Target, lysozyme from Cyanophyceae: MKINQAGIDLIKSFESLAKKCGEKNGETLVTTYRCPAHILTIGYGTTGSKVKEGMEITESQAEQFLREDLEKFEKAVKRLVKVKLNDNEFSALVSFTYNCGEGNLESSTALKRLNEGNKVGCVEALQWWDKGGGKVLPGLVKRRKAEGDLFLSKASS

Starting binder: MSEAQEELRELAKEILEYLERMIDSASGEEREEIREAIAYLRWMLEHGIFRSRIVFQIIRKFLGR

Co-folded model of the target and the binder:
Amino acid sequence: MKINQAGIDLIKSFESLAKKCGEKNGETLVTTYRCPAHILTIGYGTTGSKVKEGMEITESQAEQFLREDLEKFEKAVKRLVKVKLNDNEFSALVSFTYNCGEGNLESSTALKRLNEGNKVGCVEALQWWDKGGGKVLPGLVKRRKAEGDLFLSKASS
Amino acid sequence: MSEAQEELRELAKEILEYLERMIDSASGEEREEIREAIAYLRWMLEHGIFRSRIVFQIIRKFLGR
């Protein structure tokens, strides 16, 4: 399975496209920057050997890099989930795993409930990942809600 | 700036304030790690470049226990 466009759009809504440097054929163009850790970065946060200093890519190319970056999280969801998923359910879990990490998914009550066939209970438990320092953080609440809504969506397969 | 981007900006500000209080009582390696997280959050706010994954990693490391 692969993340669908709804899942990609969800992730993009919570990540900046950077660093804007112009346009090409009406499409936003971005170039490299160094994050505070001095790591060469482009697009929606892509790093590694494919990122060359001063390279310029379109937003569509940055999205393709994001899809490549998501492959390991897609594999993790496929490995950990033991029940059948539709595309929206899969894509919501990939978004969660990309944000929170494979280890957090693996140890979660959400995954346990899902593998018992309890999809409603899975969505409920995903919402609990909304805290920092013992406090509910509104930005995390919004992301978890968006992921839950995608999971429950009956949009096309 | 989109609604999601505004929420990320506010989240980054909130976490930054939390870490700025924590660093006053931190020492050694923990203090250095908090300082780096503060620098990253300040950079995000200065440049308007928000990385939700990095914000969550900071939360889990320093605030999610």

Every structure and every effect on binding described here was predicted by computation, not measured.

## Trial 1

The binder changes p.Tyr40Lys/p.Ile59Ala had a strongly negative predicted effect, and the starting design remained the parent. Tyr40 had rested against target Cys35 and Pro36 from helix 2, and Ile59 against target Leu137 and Leu140 from helix 3. The variant could not be placed reliably; losing either hydrophobic contact might explain that.

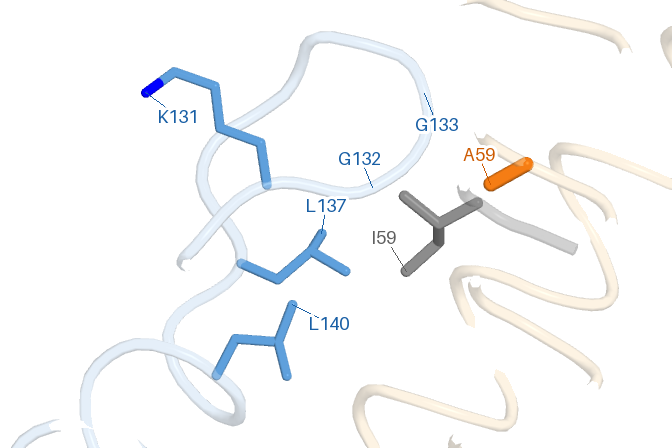
p.Ile59Ala near target Leu137 and Leu140, with the old side chain gray, the new one orange and target residues blue. Each close-up shows one of several predicted models, with close polar atoms joined by dashes; the discussion ignores those that don't recur across predictions.

## Trial 2

p.Arg65Gln left predicted binding about level and was not kept. The terminal arginine had no stable partner, whereas glutamine hydrogen-bonded to the target's Trp128 backbone and lay against its Lys131. Losses elsewhere, including binder Phe56 against target Asn99, may have offset this.

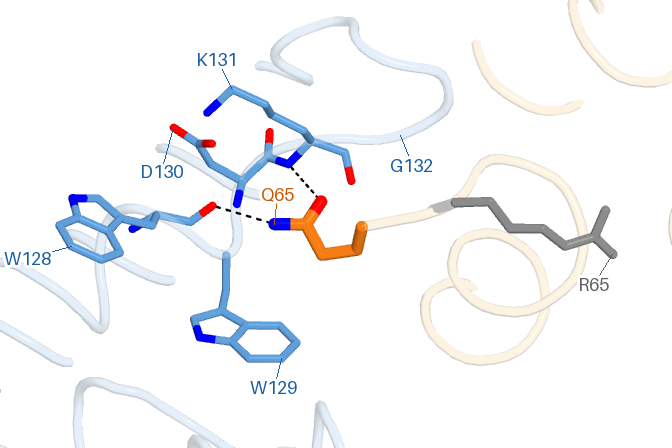
p.Arg65Gln near target Trp128 and Lys131, with the old binder overlaid on the new pose.

## Trial 3

p.Arg51Phe greatly underperformed in silico. From the loop before helix 3, Arg51 had hydrogen-bonded to target Tyr33 and the backbones of Ser16 and Gly43, while lying along Tyr44 and Gly45. A phenyl ring cannot donate those bonds, a likely reason that no dependable complex emerged.

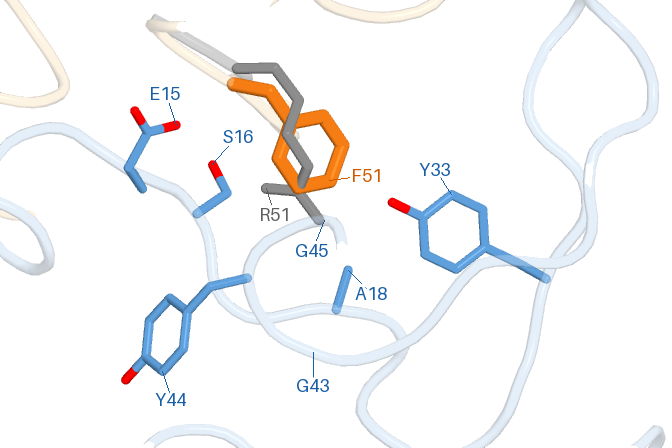
p.Arg51Phe beside target Ser16, Tyr33 and Gly43.

## Trial 4

p.Glu7Ala was predicted to strengthen binding and became the parent. In helix 1, alanine gave up a salt bridge to target Lys142 but still touched that residue. Binder Gln5 and Ser52 gained hydrogen bonds to the target's Ser13 and Phe14 backbones, respectively, so the smaller side chain may have let the binder settle better.

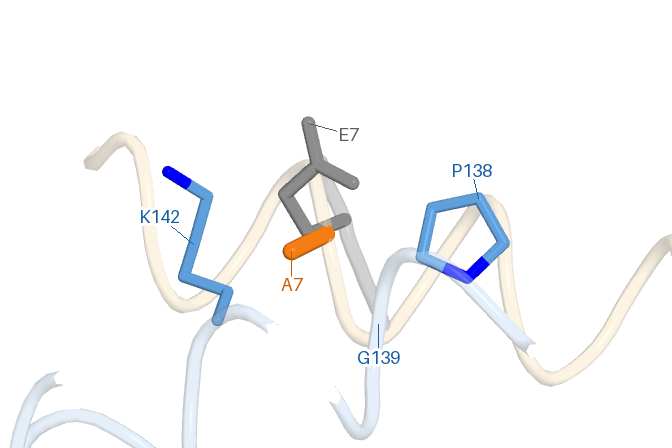
p.Glu7Ala next to target Pro138 and Lys142.

## Trial 5

With p.Arg53Asn, the design was expected to be a much weaker binder. Like arginine, asparagine at this helix 3 position touched target Tyr98 and bonded to its backbone, and it added a bond to target Asn99. These contacts do not explain the drop; arginine's length or charge may matter.

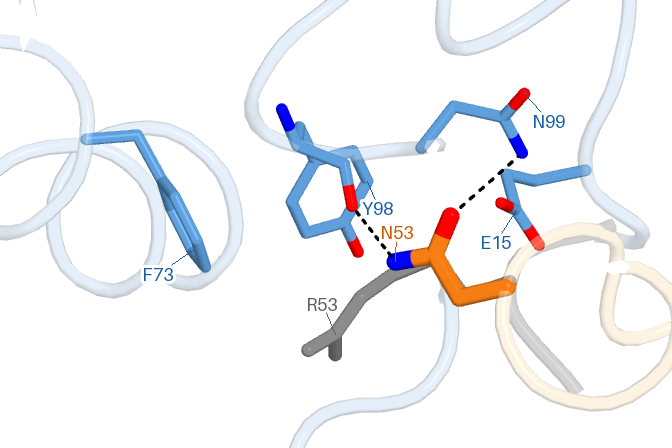
p.Arg53Asn beside target Tyr98 and Asn99.

## Trial 6

p.Ile49Tyr/p.Phe50Lys was far inferior by the score. In the parent's loop, Ile49 had touched target Ala18, and the Phe50 backbone had hydrogen-bonded to target Ser16. The variant had no trustworthy pose. Added bulk or charge may have disturbed the loop, but the two effects could not be separated.

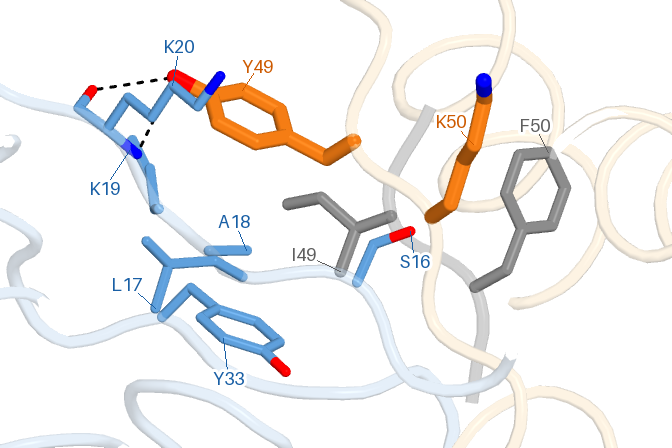
p.Ile49Tyr/p.Phe50Lys near target Ser16 and Ala18.

## Trial 7

The predicted effect of p.Leu63Glu was negative. At the end of helix 3, leucine had covered target Gly132 and Gly133 and shared a backbone hydrogen bond with the latter. Glutamate only grazed that loop, whose glycines probably offer a carboxylate little to compensate for shedding water.

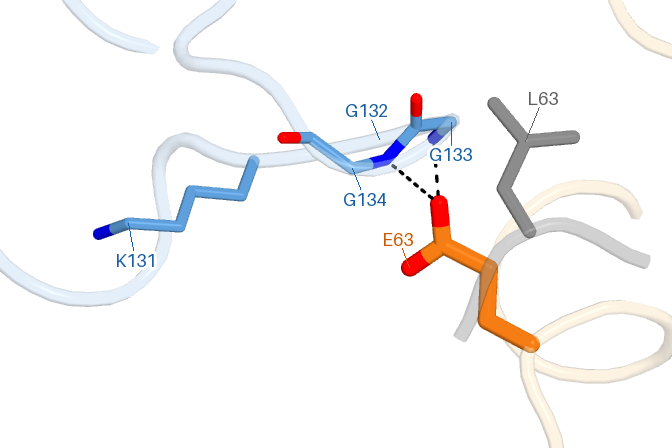
p.Leu63Glu by target Lys131, Gly132 and Gly133.

## Trial 8

p.Ala4Leu/p.Glu14Pro underperformed the parent in silico. Leu4 extended alanine's contact with target Ser13 and Phe14 to Glu15 and Ser16, while binder Pro14 lost glutamate's salt bridge to target Lys135. Proline also tends to distort a helix, making it a plausible but unproven cause.

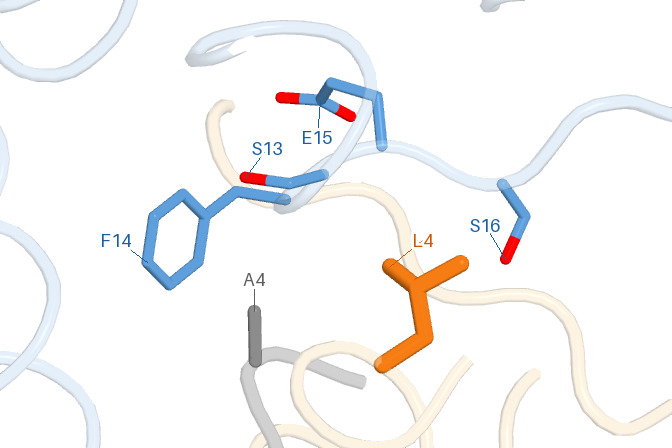
p.Ala4Leu along target Ser13 to Ser16, with the old binder overlaid on the new pose.

## Trial 9

p.Phe50Gln was predicted to weaken binding. The loop's backbone hydrogen bonds to target Ser16 survived, so the direct contacts gave no explanation. The aromatic ring may help hold the binder's own loop in shape.

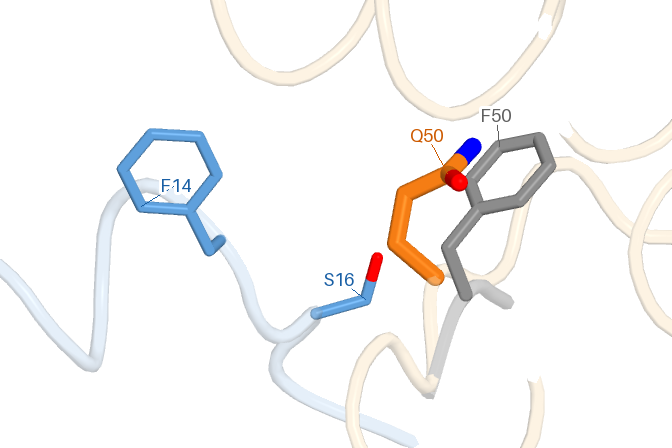
p.Phe50Gln near target Phe14 and Ser16.

## Trial 10

p.Arg51Ser/p.Arg60Trp had a large negative predicted effect. Ser51 replaced arginine's whole network with a bond to target Glu15. In helix 3, Trp60 retained contact with target Trp129 and added Asn104. Given trial 3, losing Arg51 seemed the likelier cause, although neither change was tested alone.

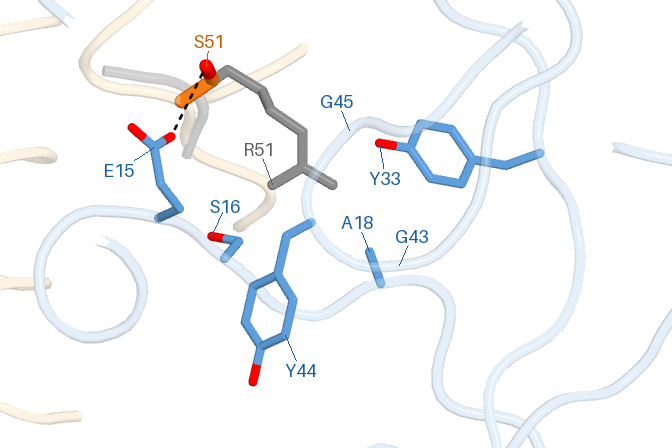
p.Arg51Ser among target Glu15, Ser16, Tyr33 and Gly43.

## Trial 11

p.Ile49Ser/p.Arg51Tyr was expected to be a far weaker binder, and its placement was uncertain. Serine removed the hydrophobic side chain that had met target Ala18. Tyrosine, despite its hydroxyl, probably could not reproduce arginine's bonds to target Ser16, Tyr33 and Gly43.

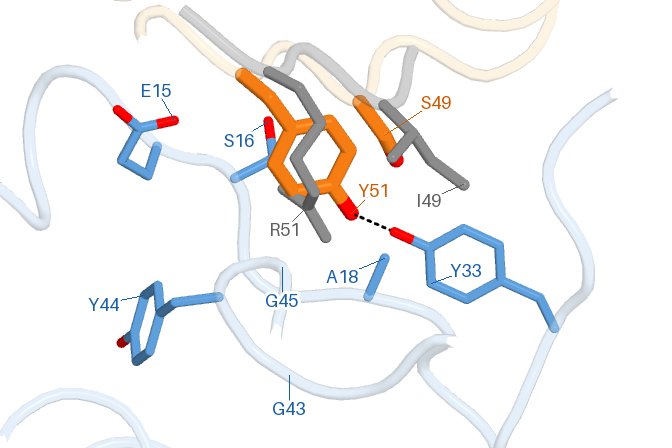
p.Ile49Ser/p.Arg51Tyr near target Ser16, Ala18, Tyr33 and Gly43.

## Trial 12

p.Ser52Leu performed about as well as the parent in silico and was set aside. At the start of helix 3, serine's side-chain bonds to target Glu15 and Arg143 gave way to packing against Phe14, Leu140 and Arg143. The binder backbone still bonded to target Glu15 and Asn99, and nonpolar contact apparently made up for the lost polar bonds.

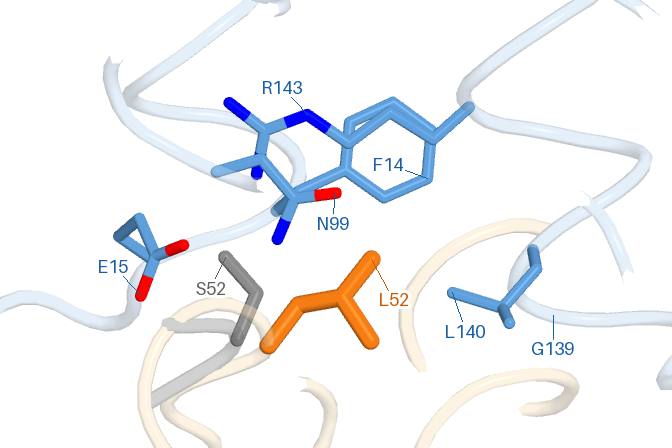
p.Ser52Leu among target Phe14, Glu15, Leu140 and Arg143.

## Trial 13

By the score, p.Glu3Tyr/p.Leu63Trp was markedly inferior. Tyr3, in helix 1, touched target Lys142 but could not keep glutamate's salt bridge. Trp63 preserved leucine's contacts and reached target Leu137, yet binder Arg65 lost its backbone bond to target Gly134. Either the missing charge or crowding at the glycine loop could have been responsible.

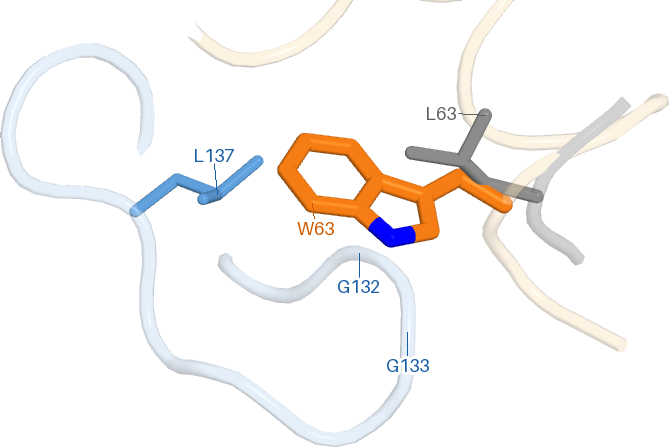
p.Leu63Trp against target Gly132, Gly133 and Leu137.

## Trial 14

p.Gln5Asp was predicted to weaken binding sharply. From helix 1, glutamine had hydrogen-bonded to the target's Ser13 and Glu15 backbones; aspartate merely brushed Ser13. Shorter and unable to donate hydrogen bonds, it probably suited the backbone carbonyls poorly.

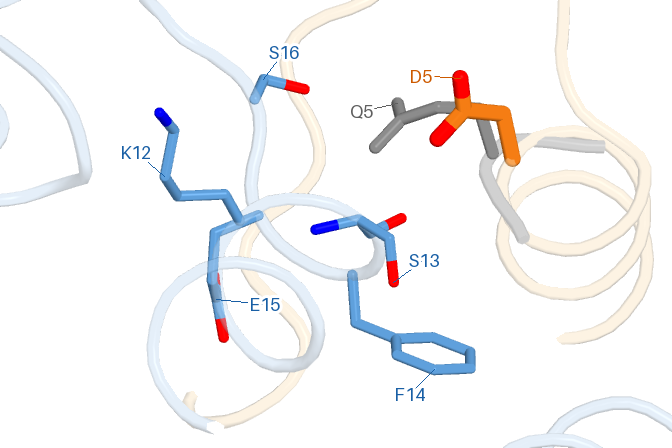
p.Gln5Asp beside target Ser13 and Glu15.

## Trial 15

p.Tyr18Met/p.Arg65Gln outperformed the parent in silico, and both changes were carried forward. Tyr18, in helix 1, had scarcely reached target Gly133, whereas flexible methionine lay against target Lys135. Gln65 kept a backbone bond to target Gly134 but lost the one to Gly133. Its neutral result in trial 2 pointed tentatively to methionine, though that trial had a different parent.

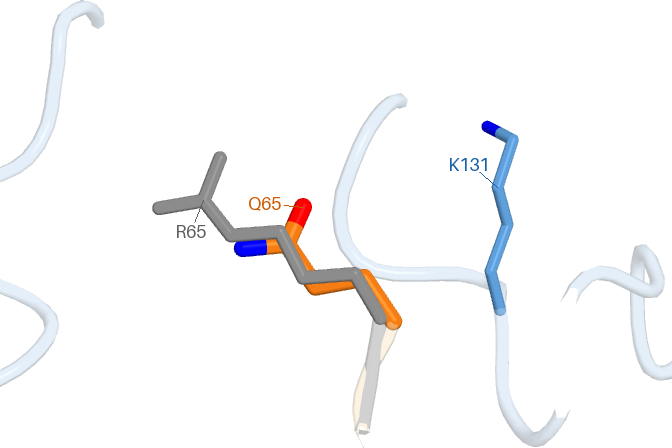
p.Arg65Gln near target Lys131.

## Trial 16

For p.Trp43Phe/p.Ser52Asp, the predicted effect was negative. The smaller ring in helix 2 still met target Tyr33 and Pro36 but no longer Cys35. Asp52 formed a salt bridge with target Arg143, while losing the side-chain bond to Glu15 and the backbone bond to Asn99. Reduced packing or repulsion from target Glu15 may have outweighed the new ion pair.

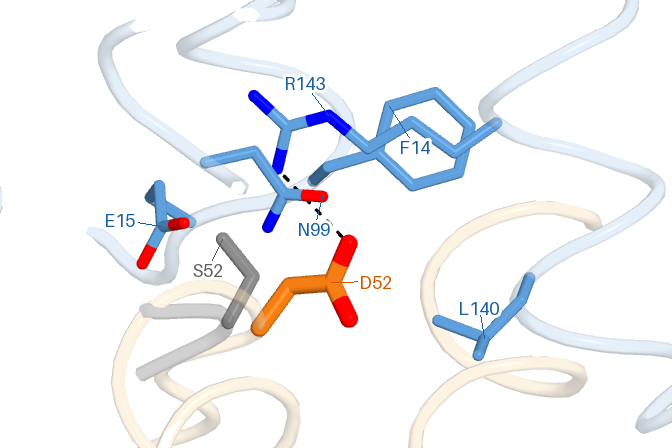
p.Ser52Asp among target Glu15, Asn99 and Arg143.

## Trial 17

p.Ser2Val/p.Leu11His made little difference to predicted binding and was not retained. Near the binder's N-terminus, serine had only skimmed target Ser13, and valine found no lasting partner. His11, in helix 1, matched leucine's contacts with target Leu137, Gly139 and Leu140, suggesting room for a polar side chain there.

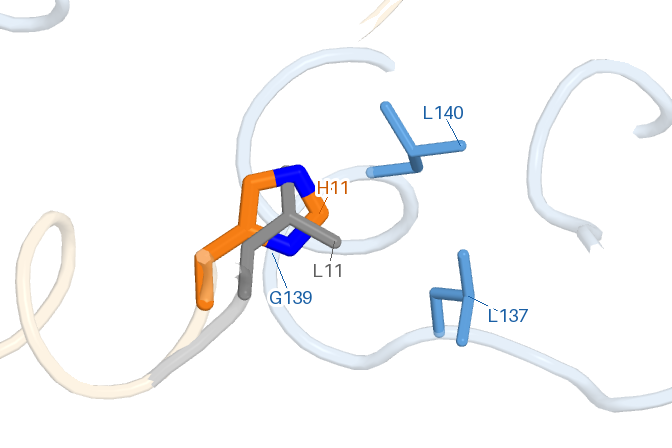
p.Leu11His against target Leu137, Gly139 and Leu140.

## Trial 18

p.Leu11Glu/p.Arg60Gln was expected to be a stronger binder and replaced the parent. Glu11 lay along target Leu137, Pro138 and Gly139 and hydrogen-bonded to the Gly139 and Leu140 backbones. These begin a target helix, where free amide groups generally suit a carboxylate. Gln60 bonded to target Asn104, which arginine had only grazed in the parent. Either change, or both, could have supplied the gain.

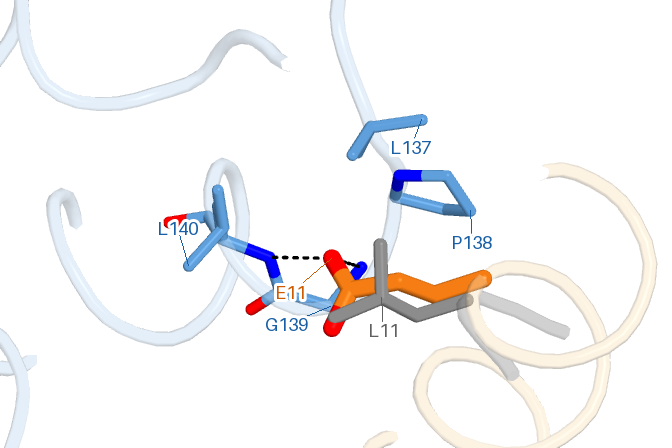
p.Leu11Glu beside target Leu137, Pro138, Gly139 and Leu140.

## What the predictions favor

The best design carried p.Glu7Ala/p.Leu11Glu/p.Tyr18Met/p.Arg60Gln/p.Arg65Gln. It was far superior to the start by the score, with a confidently modelled interface.

Final binder: MSEAQEALREEAKEILEMLERMIDSASGEEREEIREAIAYLRWMLEHGIFRSRIVFQIIQKFLGQ

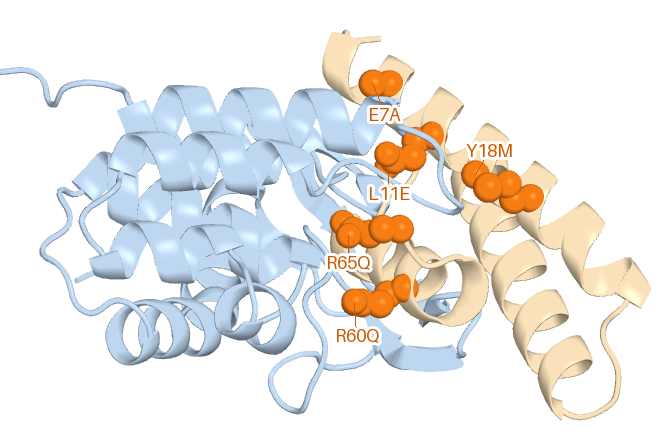
The final complex, with the target pale blue, the binder pale orange and side chains that differ from the start as orange spheres.

In the binder's loop and helix 3, the predictions favored Arg51 for its bonds to target Ser16, Tyr33 and Gly43; every variant lacking it fared far worse. They preferred Arg53 to asparagine beside target Tyr98, and Phe50 to glutamine. Position 52 accepted serine or leucine.

In helix 1, they favored a hydrogen-bond donor at position 5 and a small residue at position 7, near target Lys142. The gains from paired changes suggested a carboxylate at 11 facing the target's Gly139 and Leu140 backbones, methionine at 18 against target Lys135, and glutamine at 60 for target Asn104.

They also supported keeping the nonpolar contacts, though mostly through paired changes: Tyr40 and Trp43 around target Pro36, Ile49 at target Ala18, Ile59 at target Leu137, and leucine at 63. The clearest things to avoid were replacing Arg51, shortening Arg53 to asparagine, and placing an acid at 5 or 63. Proline within helix 1, aspartate at 52 and removal of the salt bridge from binder Glu3 to target Lys142 were disfavored with less certainty.